Designing a nanobody against ribosomal protein eS24

The target is small ribosomal subunit protein eS24 from a Thermoprotei archaeon, or possibly one domain of it: MSSPKWTFEITKERENKLIGRKELLVLIKHVGMGTPARYEVRERIAKAFNIPIDLVYVRSLRTEYGKGESIAEVHIYNDPKRALAFEPEHIRIRNLPPEERKKVLEAKRRG

The starting binder is a 112-residue nanobody: EVQLVESGGGLVQAGGSLRLSCVASGITIDRNITAWYRQPPGNERDWVATIYRSLTFYADSVKGRFTVSRDNAKNTLYLQMNSLEPEDTATYYCWDNKNEIWGQGTLVTVSS

Numbering is sequential along each chain, not an antibody scheme. The target site combines strand residues (Ile10, Glu13, Lys22, Leu24), helical Ala48 and Phe49, and loop residues Asn50 and Ile51. The binder meets it mainly through its CDR2 loop, with help from CDR1 and the framework. All structures and effects here come from computational prediction and assessment of the interface, not from measurement. Each step changes the parent, meaning the best design so far.

Step 1. Phe57Ser, in CDR2, has a negative predicted effect. The parent's ring lies against target Lys22, Phe49, Ile51 and Ile76, while the variant cannot be placed reliably. Small, polar serine probably leaves this largely hydrophobic patch uncovered.

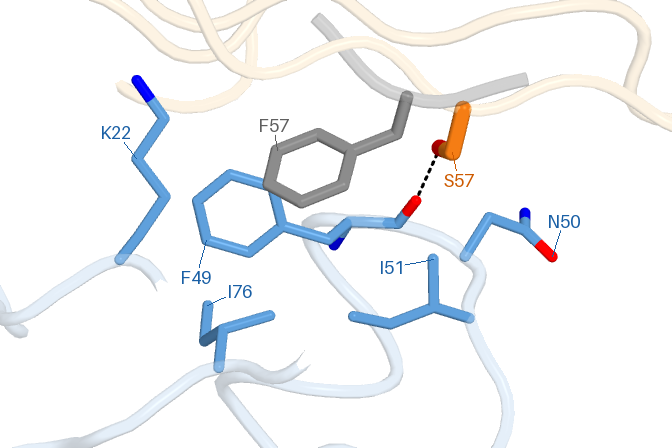
Phe57Ser near target Lys22, Phe49, Ile51 and Ile76, with the old side chain gray, the new one orange and target residues blue. Each close-up shows one of several predicted models, with close polar atoms joined by dashes; the discussion ignores those that don't recur across predictions.

Step 2. With Leu55Arg, also in CDR2, the modelled interface deteriorates. Leucine touches target Glu13, Lys22 and Leu24, and no dependable binding arrangement emerges with arginine. Although it could pair with Glu13, its positive charge may sit poorly beside Lys22 and nonpolar Leu24.

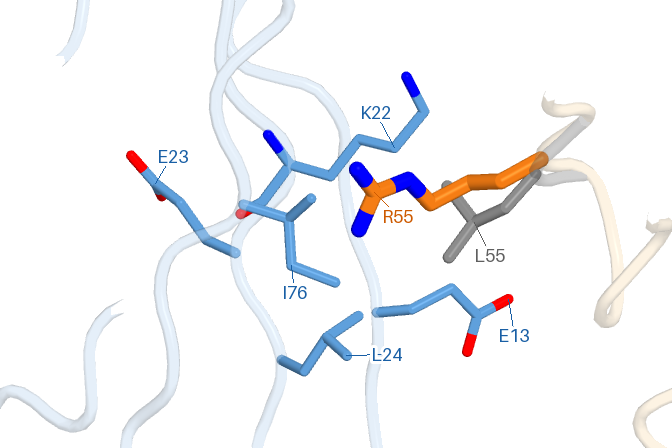
Leu55Arg, overlaid on the parent's pose, near target Glu13, Lys22 and Leu24.

Step 3. Ile33Ala, in CDR1, greatly improves the modelled interface. Alanine gives up target Ala48 but keeps Phe49. Meanwhile binder Trp47 reaches target Pro52, binder Thr50 hydrogen-bonds to the backbone of target Asn50, and binder Trp95 also bonds to that asparagine. In this pose, the smaller side chain may let the binder settle against the target loop. This becomes the parent.

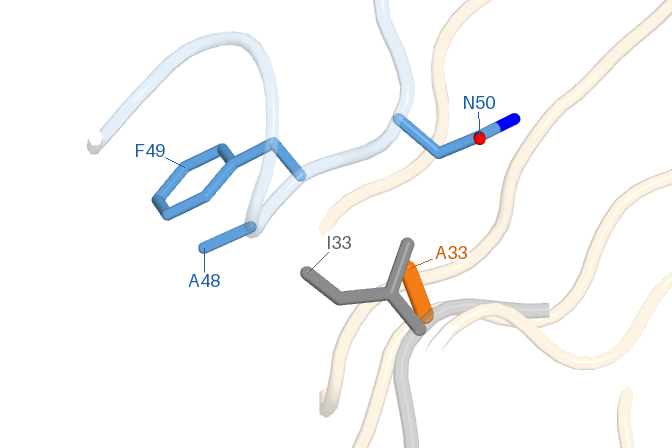
Ile33Ala near target Ala48, Phe49 and Asn50, with the old binder overlaid on the new pose.

Step 4. Ala35Gln in CDR1 comes with Tyr52Val and Leu55Tyr in CDR2, and the predicted effect is strongly negative. In the parent, Ala35 grazes target Asn50, Tyr52 covers target Ile10 and Phe49, and Leu55 meets target Glu13, Lys22 and Phe49. The variant's placement is uncertain. Crowding or lost packing could be responsible, but the changes cannot be separated.

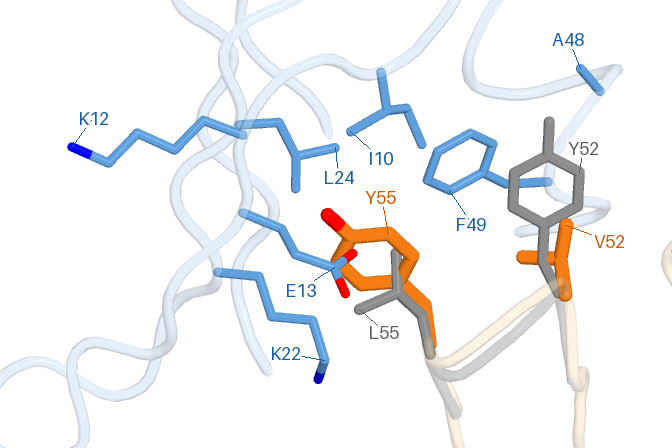
Leu55Tyr and Tyr52Val, overlaid on the parent's pose, near target Ile10, Glu13, Lys22 and Phe49.

Step 5. Under Thr50Ser, Tyr52Thr and Ser54Gly, all in CDR2, the modelled interface deteriorates sharply. No reliable pose remains. The changes remove the ring at 52 and the hydroxyl that bonds Ser54 to target Glu13, and trim the threonine beside target Asn50. Any of these could matter.

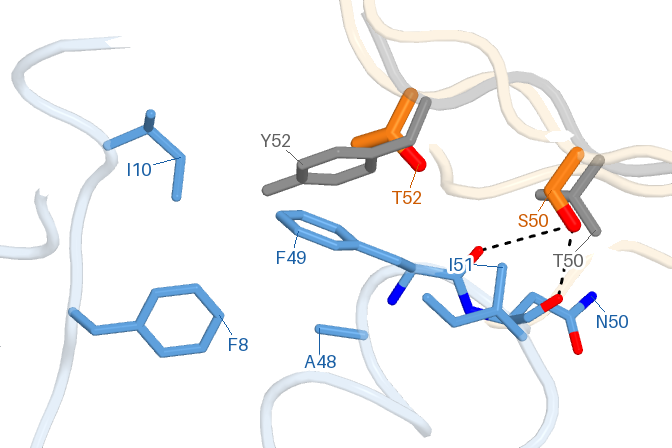
Tyr52Thr and Thr50Ser near target Ile10, Phe49 and Asn50.

Step 6. The predicted effect of Phe57Tyr is negative. Both rings touch target Lys22, Phe49, Ile51 and Ile76, so the contacts do not explain the difference. The added hydroxyl may be costly to bury among mostly nonpolar neighbours.

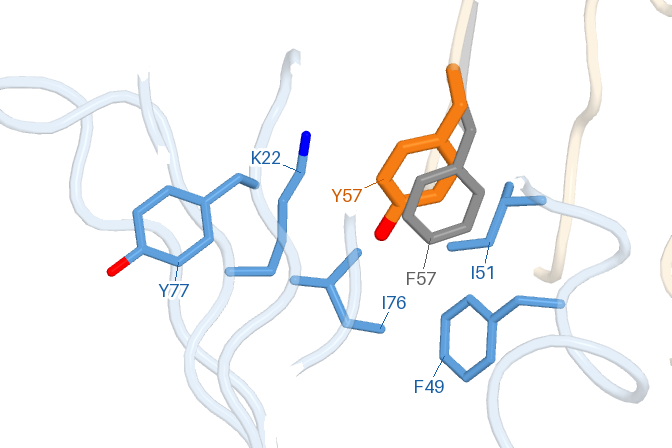
Phe57Tyr near target Lys22, Phe49, Ile51 and Ile76.

Step 7. Leu55Phe improves the modelled interface. The ring keeps target Glu13, Lys22 and Phe49 and adds Leu24, plausibly because its broad face covers more of the strand surface. Binder Arg53 also gains target Ile10, and binder Lys63 forms a salt bridge with target Asp79, although binder Trp47 leaves target Ile51. Phe55 is carried forward.

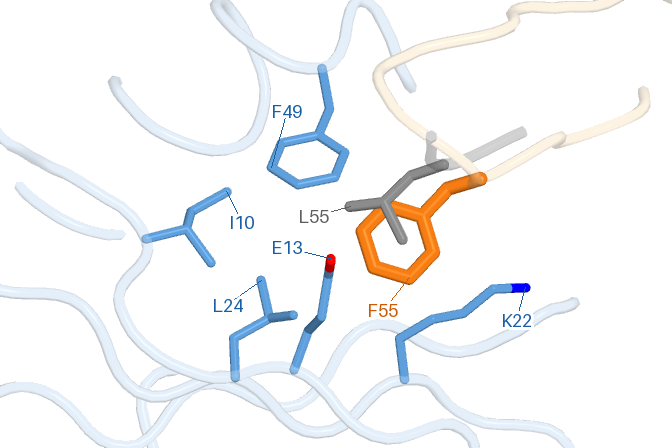
Leu55Phe near target Glu13, Lys22, Leu24 and Phe49.

Step 8. Asn32Arg, Ala33Ile and Tyr52Phe together have a positive predicted effect. The binder shifts on the target. Positions 33 and 52 previously touched only target Phe49. Now Ile33 adds target Phe8, Ile10 and Ala48, and Phe52 adds Ile10 and Glu13. Position 32 makes no lasting contact before or after, but neighbouring Arg31 gains hydrogen bonds to the backbone of target Ile10 and Thr11 and a salt bridge with Glu13. These gains seem to outweigh the loss of binder Trp47's contact with target Pro52 and of binder Thr50's packing and backbone bond at target Asn50.

No single change can take the credit, and all three enter the parent. Isoleucine's return suggests that the preferred size at 33 depends on the pose and the neighbours.

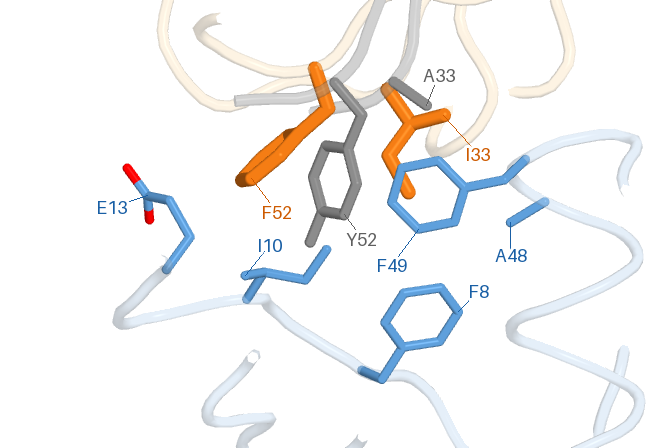
Ala33Ile and Tyr52Phe near target Phe8, Ile10, Glu13 and Phe49, with the old binder overlaid on the new pose.

Step 9. Phe55Met makes the modelled interface deteriorate greatly. The ring spans target Glu13, Arg14, Lys22 and Leu24, whereas methionine loses Glu13 and Arg14 and picks up Phe49. Binder Phe57 also trades target Lys22 for Ile76. A flexible chain apparently cannot replace the flat ring here.

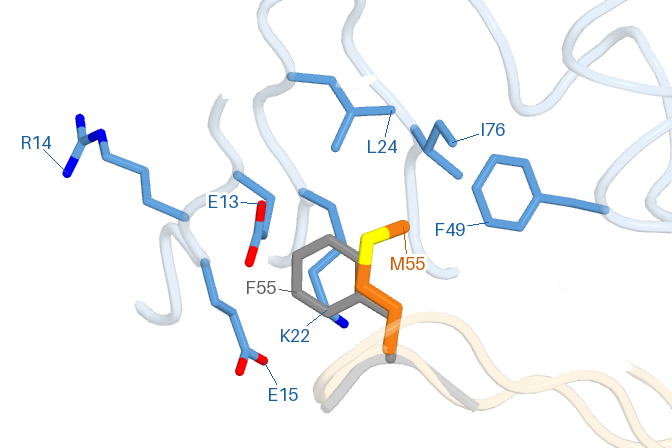
Phe55Met near target Glu13, Arg14, Lys22, Leu24 and Phe49.

Step 10. For Thr50Trp, the predicted effect is strongly negative. In this parent, threonine rests on target Phe49 and hydrogen-bonds to target Asn50. Tryptophan yields no trustworthy pose, probably because it lacks the hydroxyl and needs much more room.

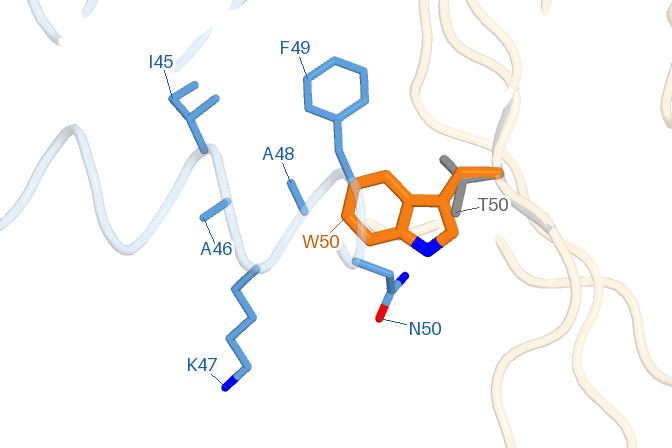
Thr50Trp, overlaid on the parent's pose, near target Ala48, Phe49 and Asn50.

Step 11. Arg31His, Thr50Leu and Asn97Pro alter all three CDRs, and the modelled interface deteriorates severely. Histidine lacks arginine's reach toward target Ile10, Thr11 and Glu13. Leucine cannot reproduce the bond to target Asn50, and proline may distort CDR3 where it meets target Ala48. The pose is unresolved, as is each change's share in the result.

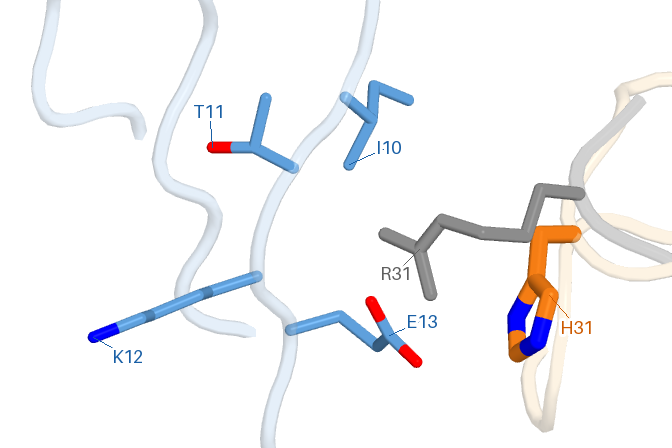
Arg31His, overlaid on the parent's pose, near target Ile10, Thr11 and Glu13.

Step 12. Thr50Ala has a large negative predicted effect. Even this small residue leaves the binder without a reliable placement, so crowding cannot be the whole story at 50. Threonine's bond to target Asn50, its fit against Phe49, or both, probably matter.

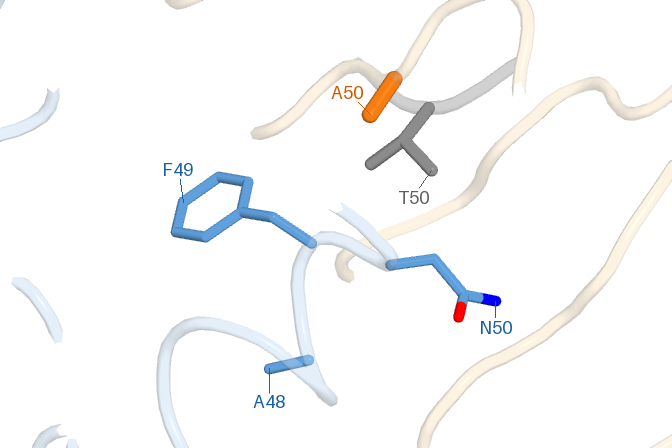
Thr50Ala near target Ala48, Phe49 and Asn50.

Step 13. With Thr50Ile, Phe52Leu and Phe55Trp, the modelled interface deteriorates greatly. No convincing pose is found. Isoleucine keeps threonine's branching without its hydroxyl, leucine removes the ring over target Ile10 and Phe49, and tryptophan enlarges the one beside target Lys22 and Leu24. Their separate effects are unknown.

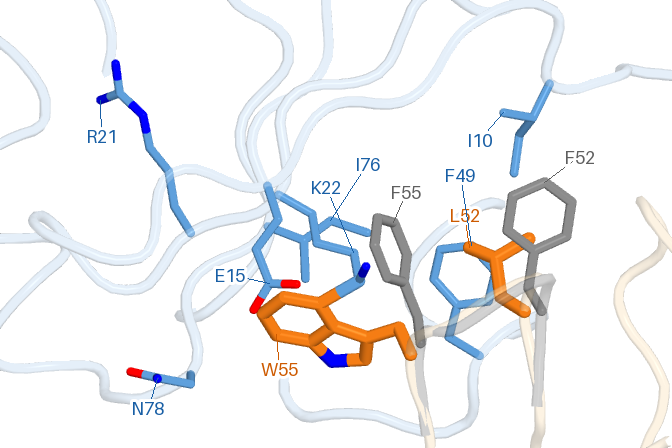
Phe55Trp and Phe52Leu near target Ile10, Lys22 and Phe49.

Step 14. The predicted effect of Thr50Arg is strongly negative. Again the binder cannot be positioned with confidence. Arginine can donate hydrogen bonds, but is probably too long to mimic threonine against target Phe49 and Asn50.

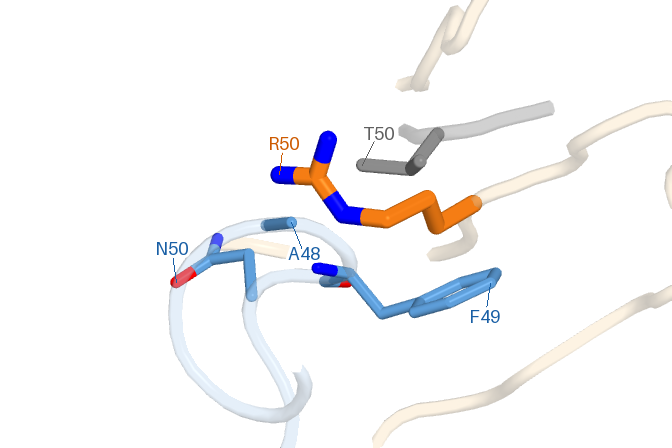
Thr50Arg near target Ala48, Phe49 and Asn50.

Step 15. Phe55Leu restores the starting residue, and the modelled interface deteriorates sharply. Leucine keeps target Glu13 and Lys22 but loses Arg14 and Leu24. Binder Phe57 gains target Ile76, but binder Arg31 loses its backbone bonds and salt bridge. The ring at 55 may therefore help hold the pose that lets CDR1 engage.

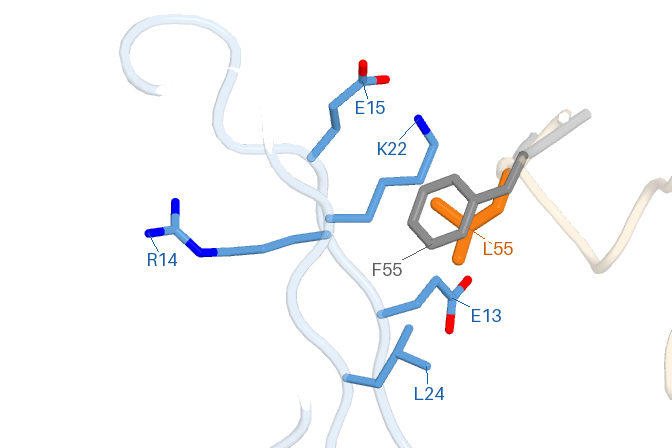
Phe55Leu near target Glu13, Arg14, Lys22 and Leu24.

Step 16. Arg31Asp gives a strongly negative predicted effect. Aspartate makes no persistent contact: it is short, cannot donate arginine's hydrogen bonds and is probably repelled by target Glu13. Binder Ile33 also loses target Ile10, and binder Phe52 loses Glu13. New contacts from binder Arg53 to the target Ile10 backbone and from binder Phe57 to target Ile76 apparently do not compensate.

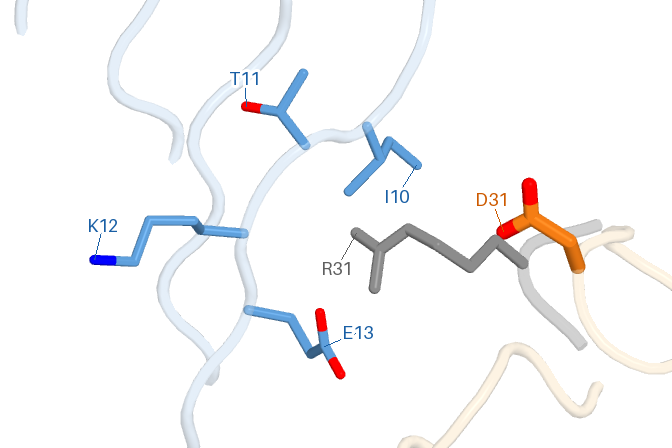
Arg31Asp near target Ile10, Thr11 and Glu13.

The best design overall comes from step 8 and differs from the start by Asn32Arg, Tyr52Phe and Leu55Phe. Its interface is confidently modelled and greatly improved over the starting one: EVQLVESGGGLVQAGGSLRLSCVASGITIDRRITAWYRQPPGNERDWVATIFRSFTFYADSVKGRFTVSRDNAKNTLYLQMNSLEPEDTATYYCWDNKNEIWGQGTLVTVSS

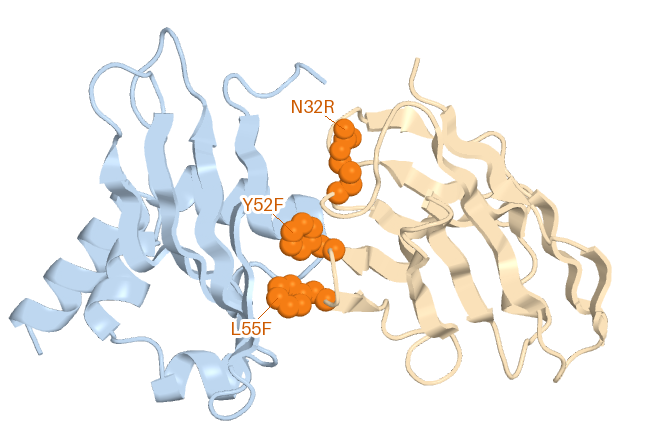
The final complex, with the target pale blue, the binder pale orange and side chains differing from the start as orange spheres.

The predictions favor hydrophobic cover around target Phe49, flanked by well-placed polar contacts. Binder Phe57 suits the patch of target Lys22, Phe49 and Ile51, and binder Phe55 suits the strand surface around Glu13, Arg14 and Leu24. Binder Ile33 and Phe52 cover target Ile10 and Phe49, though their advantage appears only in combination with Arg32.

On the polar side, the models favor a long, positive donor at binder position 31 for target Glu13 and the nearby backbone, with binder Arg53 also pairing with Glu13. At binder position 50 they favor threonine, whose compact, hydroxyl-bearing side chain serves both target Phe49 and Asn50. Framework Tyr37 and Trp47 also engage that asparagine. The predictions argue against serine or tyrosine at 57, leucine, methionine or arginine at 55, aspartate at 31, and either shrinking or enlarging the threonine at 50.